# Fitting a nanobody to the helices and strand edge of YoeB

This site on YoeB, a putative bacterial mRNA interferase, poses a mixed chemical problem. Leucines and phenylalanines lie among lysines and acidic residues, beside a strand whose backbone offers hydrogen bonds. A binder has to cover the greasy surface while leaving the polar groups either paired or in water.

Target sequence: MAYHLDFTDQAKEDISKHQKAGTKTVLKKMLSFFEEIIEHPYTGTGKPEPLKHNLSGLWSRRISKEHRLIYEVRDNIVYILSAYGHYL

Starting nanobody (VHH): QLQLVESGGGLVQAGGSMRLSCAASGFHSIFVMGWHRQAPGKQRELVAKIYKGLEIYDDSVKGRFTISRDNTKNTVYLQMNSLKVEDTAVYYCAALAFRGTILSLYWGQGTQVTVSS

Modelled complex:
Amino acid sequence: MAYHLDFTDQAKEDISKHQKAGTKTVLKKMLSFFEEIIEHPYTGTGKPEPLKHNLSGLWSRRISKEHRLIYEVRDNIVYILSAYGHYL
Amino acid sequence: QLQLVESGGGLVQAGGSMRLSCAASGFHSIFVMGWHRQAPGKQRELVAKIYKGLEIYDDSVKGRFTISRDNTKNTVYLQMNSLKVEDTAVYYCAALAFRGTILSLYWGQGTQVTVSS
Repeated sequence: MAYHLDFTDQAKEDISKHQKAGTKTVLKKMLSFFEEIIEHPYTGTGKPEPLKHNLSGLWSRRISKEHRLIYEVRDNIVYILSAYGHYL
Repeated sequence: QLQLVESGGGLVQAGGSMRLSCAASGFHSIFVMGWHRQAPGKQRELVAKIYKGLEIYDDSVKGRFTISRDNTKNTVYLQMNSLKVEDTAVYYCAALAFRGTILSLYWGQGTQVTVSS
């Protein structure tokens, strides 16, 4: 069953920062992650892994050394929470 | 009704060229458009995608295929040159598009490309 991505205001701002920066490798990674998550949110590239402790229930994928994609899967909706930096 | 309609497929001899088109209708905001293909008995695989001028190609088609997009017509094209028998597949148009905050993946019905020796 296909999933859908729902972007928070923070995630939209983060994506806009990457678009303005024009870093092609970051953009390619994010686009690849979006397509993968829509089809299989827990597997794929970028080392998808569950977060721990106070962030339990959230997932992370590595965009680059500096940046992570943070998301939460609820039924068939995946909430994209952050796409800039390491920390939530 | 959101719709992707492919055209341009058919039969072509190896070494030949072919151009596919995909017209998108009903979409308000298209984030990414691209092409995937599926050969008999194989998994669907990425061929090319385009995002704001950034072109991404599968290694098997680099230098032979060119993706382009006409934003005024919401149409994506795939120019296929130096075709090989291995390029035989059903080619699907794909779009990542927003409705509000929601990004979804949409597929066309596919168009057959057959490359004969």

The structures and outcomes described here all come from computational prediction, and none rests on a binding measurement. Numbering is sequential along each chain and follows no antibody scheme.

In the starting design, the binder's CDR1 and CDR2 rest on the target's helices, while CDR3 pairs with the backbone of target L5 and F7 and reaches across to target E35, I38 and E39. Each candidate is built on and compared with the baseline, meaning the best design so far, and its mutations carry forward only if it ranks better.

## 1. L103→F

With L103→F in CDR3, the candidate ranks far worse than the starting design. The leucine forms a backbone hydrogen bond with target L5 and nestles against target L5 and F7. The phenylalanine version yields no reliable pose, so it is only an inference that a rigid ring fits this space poorly.

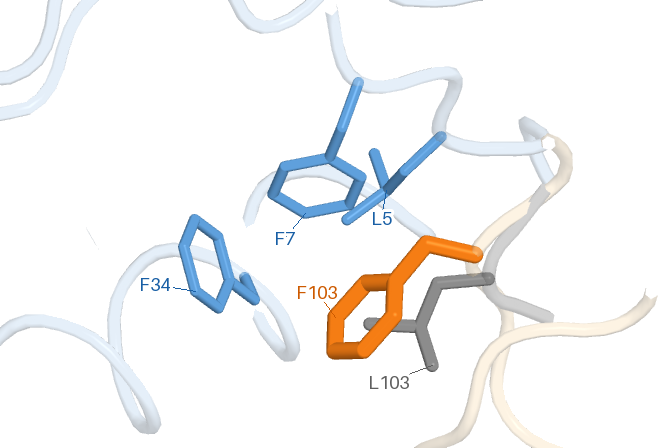
L103→F beside target L5, F7 and F34, with the old side chain in gray, the new one in orange and target residues in blue. In every panel, a dashed line is a polar contact in that particular model; some don't hold up in repeat predictions, and the text doesn't count them.

## 2. Y51→F

The CDR2 mutation Y51→F ranks worse. Tyrosine lies against target Q19, L27 and L31 and hydrogen-bonds to that glutamine. Phenylalanine keeps the ring but lacks the hydroxyl, which suggests that the polar tip helps in this baseline, although the new complex is too uncertain to confirm it.

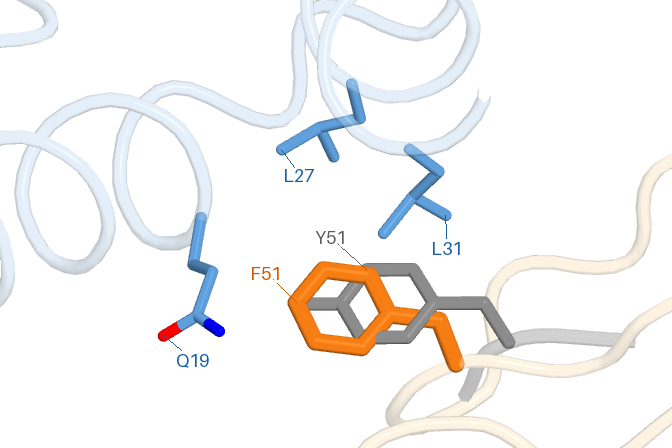
Y51→F with target Q19, L27 and L31.

## 3. L96→K

Introducing L96→K in CDR3 makes the design rank far worse. The leucine leans on target E35, where a lysine might seem a natural partner, yet no dependable arrangement emerges. Nonpolar contact probably serves this position better than a charge that must give up its surrounding water.

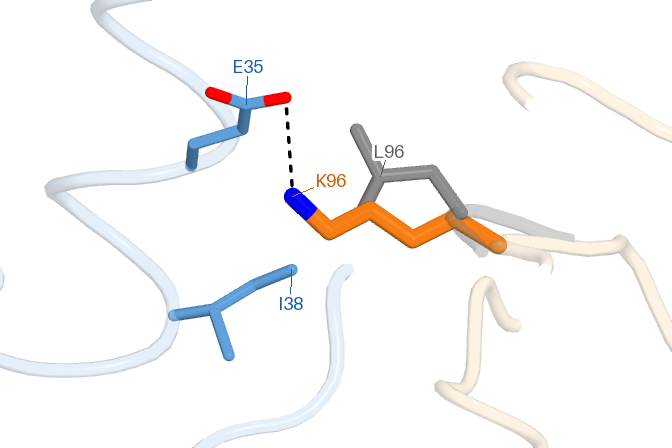
L96→K with target E35 and I38.

## 4. L105→G

L105→G, further along CDR3, ranks worse than the baseline. Leucine covers target I38 and E39, whereas glycine only grazes I38. The lost side-chain contact is the simplest explanation, and a more flexible backbone may add to the cost.

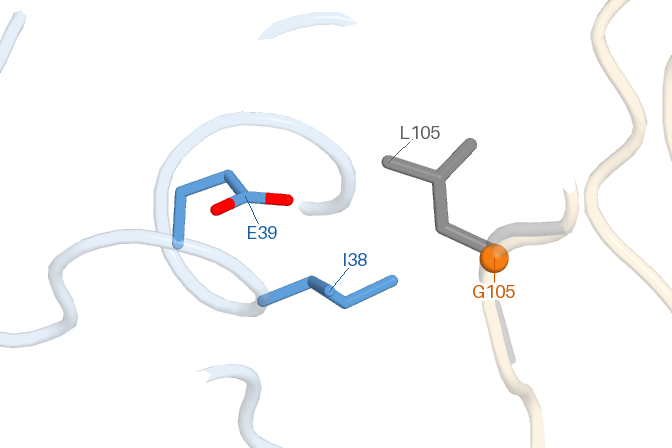
L105→G near target I38 and E39.

## 5. Y51→D

The candidate carrying Y51→D ranks far worse. It gives up the CDR2 ring that meets target Q19, L27 and L31, and its placement on YoeB is uncertain. Aspartate is short and charged, a poor neighbour for leucines. Since phenylalanine costs less here, the ring itself probably contributes.

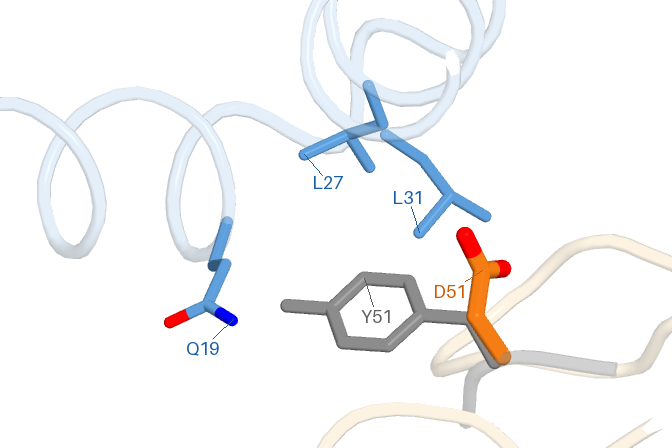
Y51→D with target Q19, L27 and L31.

## 6. I56→N

I56→N in CDR2 ranks far worse. The isoleucine rests against target K28, a residue with a long hydrocarbon stem beneath its charge. Asparagine is plausibly too polar to replace that contact, but there is no trustworthy pose to inspect.

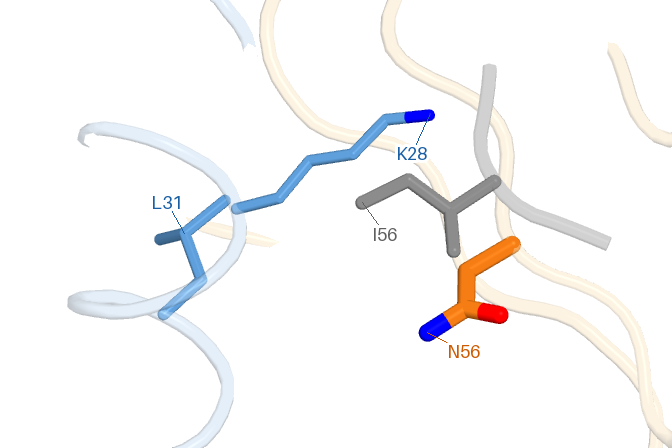
I56→N near target K28 and L31.

## 7. I56→Y

At the same position, I56→Y also ranks far worse. No convincing complex shows what becomes of the contact with target K28. Taken with the asparagine result, this suggests that the position needs both the nonpolar character and the compact shape of isoleucine.

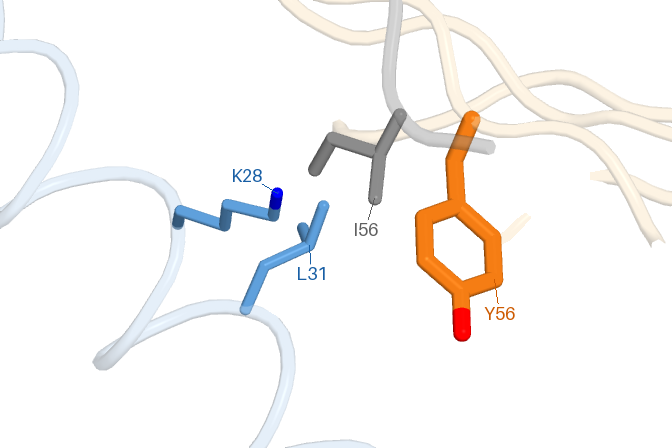
I56→Y near target K28 and L31.

## 8. F31→N

The CDR1 mutation F31→N ranks far worse than the baseline. The binder's phenylalanine sits on a hydrophobic helical patch formed by target L31 and F34. A small amide would be expected to cover this patch poorly, though the candidate cannot be placed with any certainty.

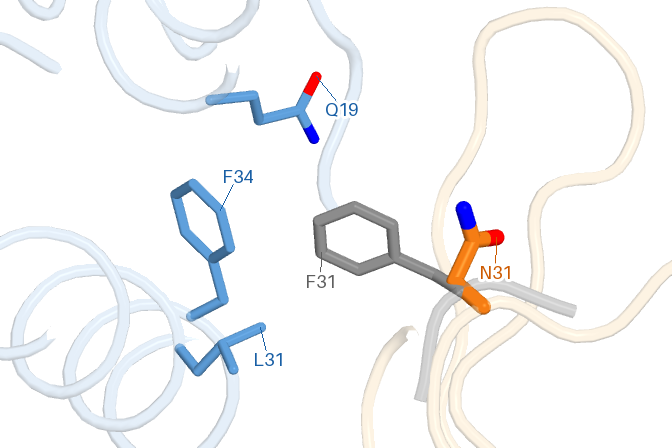
Binder F31→N with target Q19, L31 and F34.

## 9. H28→F

H28→F in CDR1 ranks better and becomes the new baseline. Neither histidine nor phenylalanine keeps a consistent contact with the target, so the contacts do not explain the gain. An effect on the shape of the loop carrying binder F31 is possible but unproven.

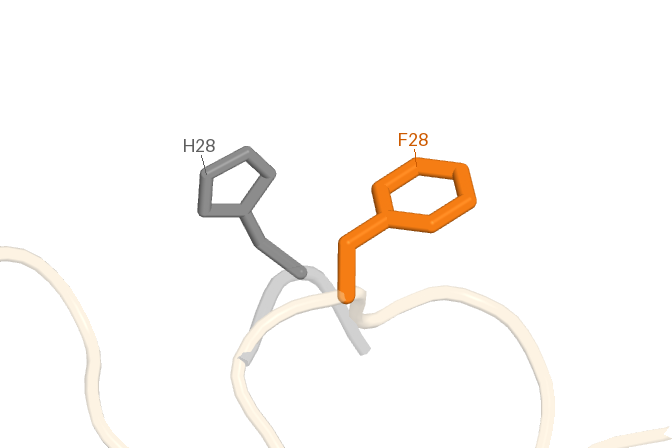
Binder H28→F, with no target residue close enough to draw.

## 10. L103→Y

Added to the baseline that now carries H28→F, L103→Y ranks worse. Tyrosine keeps the backbone bond to target L5 and still touches target L5 and F7, but loses the contact that leucine makes with target F34 in this baseline.

Elsewhere, binder V32, Y51 and F98 part from target L31, L27 and F7, respectively. As with phenylalanine, the ring seems to fit badly, here perhaps by holding neighbouring residues off the surface.

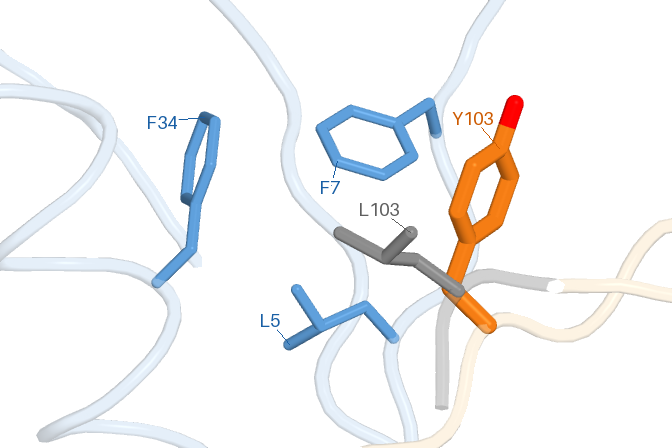
L103→Y with target L5, F7 and F34.

## 11. F31→L

With F31→L, the design ranks far worse. Where phenylalanine covers target L31 and F34, the binder's new leucine only brushes target L31. Hydrophobicity alone appears insufficient: both this result and the asparagine one point to a need for the ring's reach and broad face.

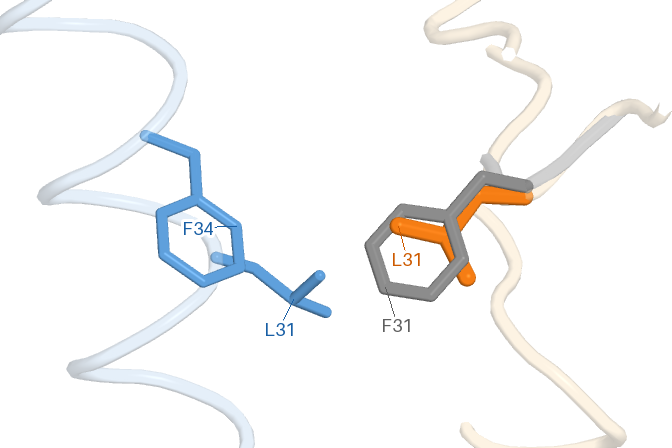
Binder F31→L with target L31 and F34.

## 12. T101→K

T101→K in CDR3 ranks about level with the baseline and is not kept. Threonine hydrogen-bonds to target D6, pairs its backbone with target F7 and touches target K12. Lysine makes only glancing contact with target L5 and D6, while binder L54 takes over from Y51 against target L27. So little change in rank suggests that the threonine's bonds matter less than they appear to.

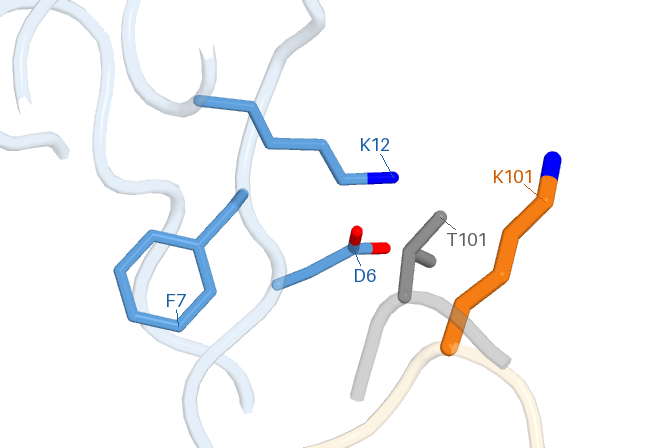
T101→K with target D6, F7 and K12.

## 13. L103→M

The mutation L103→M ranks better and joins H28→F in the baseline. Methionine preserves the backbone bond to target L5 and meets the same target residues as leucine, L5, F7 and F34, while binder Y51 loses touch with target L27.

No new partner accounts for the gain. A flexible, unbranched chain may settle among these hydrophobic residues more easily than leucine, a reading that also fits the poorer results for both aromatic replacements.

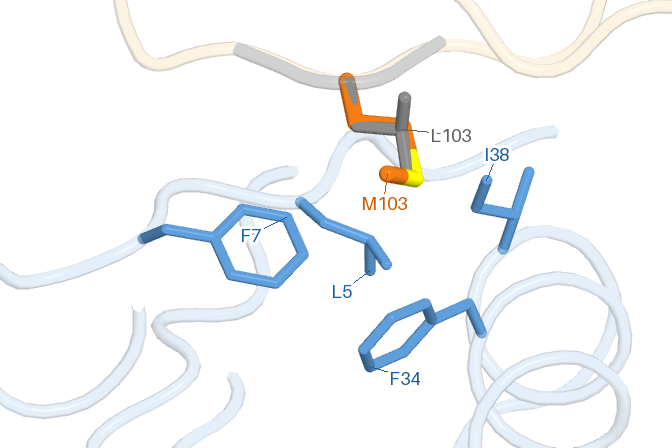
L103→M with target L5, F7, F34 and I38.

## 14. K49→N/I102→Y

Together, K49→N/I102→Y rank far better, and both mutations carry forward. In CDR2, the lysine's salt bridge with target E35 gives way to an asparagine that lightly touches target L31 and E35. In CDR3, tyrosine retains isoleucine's contacts with target H4 and D6 and extends to target I77.

The wider interface shifts too. Binder L46 meets target K28, binder Y51 regains target L27, and binder E55 gains a backbone hydrogen bond to target K24. Hydrogen bonds from binder Y51 to target Q19 and from binder T101 to target D6 disappear, as does the contact of binder L54 with target K24.

The tyrosine may help by covering more of the strand surface, or the shorter asparagine may let CDR2 settle differently. Neither mutation is tested alone, so the credit belongs to the pair.

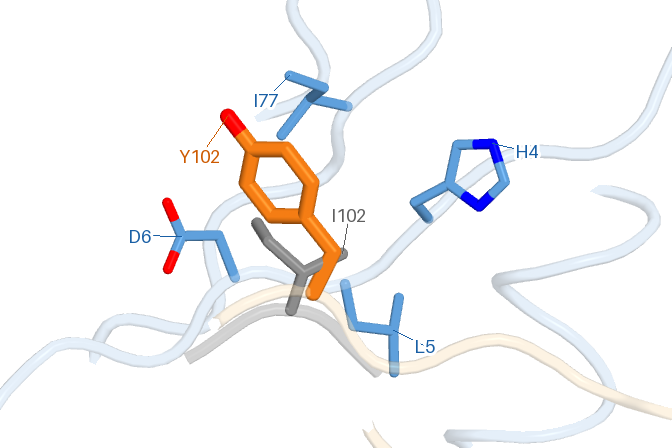
I102→Y with target H4, L5, D6 and I77.

## 15. Y102→P

Y102→P ranks far worse than the updated baseline. It removes the ring that spans target H4, D6 and I77, and leaves no credible pose. Proline also restricts the backbone immediately beside binder M103, so it may disturb that residue's pairing with target L5.

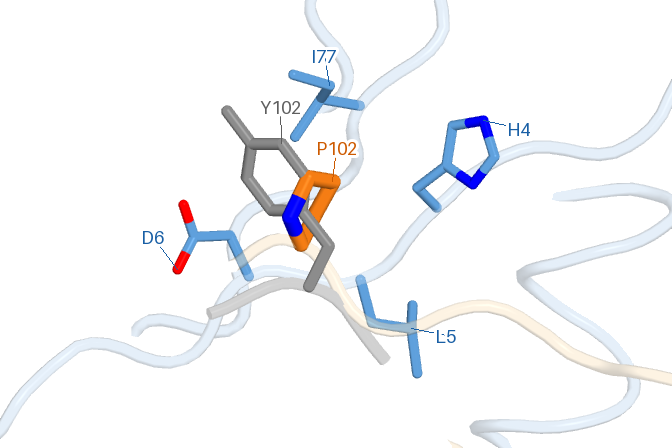
Y102→P with target H4, L5, D6 and I77.

## 16. S104→I

The candidate with S104→I in CDR3 ranks worse. Serine hydrogen-bonds to target H4, whereas isoleucine merely rests against it, and binder F31 loses its contact with target F34. A small polar group seems to suit this spot better than added hydrophobic bulk.

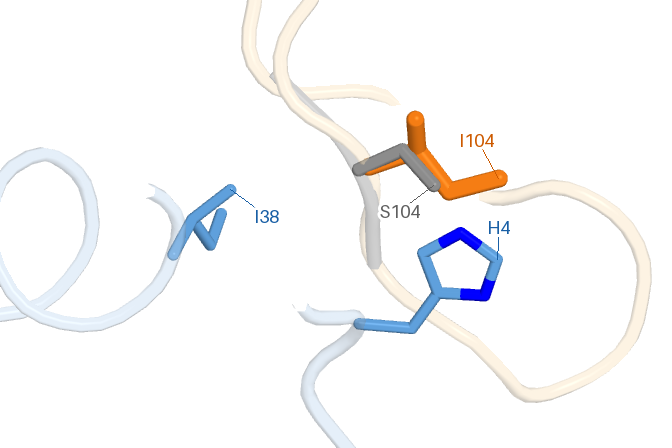
S104→I near target H4 and I38.

## 17. F31→L

Repeated on the current baseline, F31→L again ranks far worse. Phenylalanine's contacts with target L31 and F34 vanish, and the leucine finds no lasting partner.

Binder N49 and Y51 gain hydrogen bonds to target E35 and Q19, respectively, and binder L54 returns to target K24. Meanwhile binder L46, Y51 and K52 lose their respective contacts with target K28, L27 and Q19. The added polar bonds apparently cannot make up for the missing ring and the contacts lost with it.

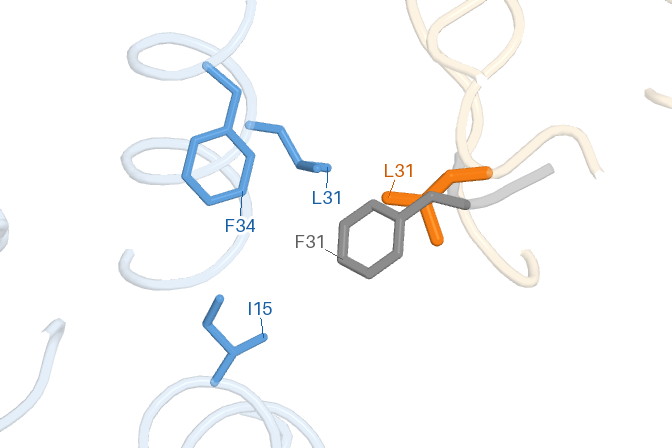
Binder F31→L with target I15, L31 and F34.

## 18. E55→Y

E55→Y in CDR2 ranks far worse. The backbone hydrogen bond to target K24 survives, and the only contact lost is between binder V32 and target L31, which hardly explains so large a drop. Glutamate's negative charge may be useful near target K24 and K28, but that is conjecture.

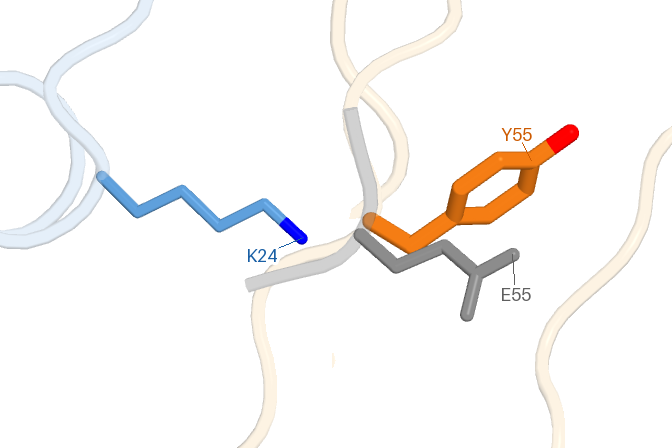
E55→Y beside target K24.

## The resulting design

The best design overall is candidate 14, which carries H28→F/K49→N/I102→Y/L103→M and ranks far better than the starting nanobody.

Final sequence: QLQLVESGGGLVQAGGSMRLSCAASGFFSIFVMGWHRQAPGKQRELVANIYKGLEIYDDSVKGRFTISRDNTKNTVYLQMNSLKVEDTAVYYCAALAFRGTYMSLYWGQGTQVTVSS

Its interface is predicted with confidence and extends beyond the loops. In the binder's framework, H36 and W107 hydrogen-bond to target E35 and E39, respectively, and L46 lies against target K28. That lysine also forms a salt bridge with binder D58 in CDR2.

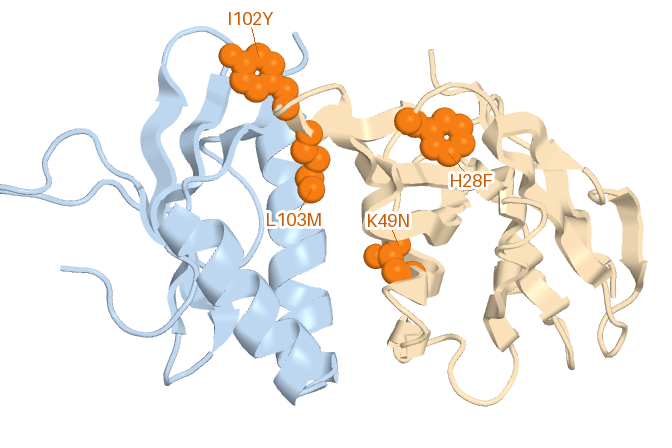
The final complex, with the target in pale blue, the binder in pale orange and side chains that differ from the start as orange spheres.

## What YoeB wants from a binder

On the target's helices, the predictions favor closely fitted nonpolar contact. The clearest case is the aromatic ring of binder F31 over target L31 and F34, which leucine fails to replace in either baseline tested. They also favor tyrosine at binder position 51 against target Q19, L27 and L31, isoleucine at binder 56 beside target K28, and leucines at binder 96 and 105 along the stretch from target F34 to E39.

Along the strand, they favor a CDR3 backbone paired with target L5, a flexible methionine at binder 103 and a small hydrogen-bonding residue at binder 104 facing target H4. Tyrosine at binder 102 and asparagine at binder 49 are supported as a pair. Binder F28 and E55 are preferred over the alternatives tried, for reasons the contacts leave open, while binder 101 tolerates lysine.

The changes to avoid in the binder, according to these predictions, are rings at 103, proline at 102, isoleucine at 104, glycine at 105, tyrosine at 55 or 56, and small polar replacements at 31, 51 and 56. A charged target residue does not necessarily call for the opposite charge: beside target E35, lysine at binder 96 ranks far worse than leucine, and the best design does without the starting salt bridge to that glutamate.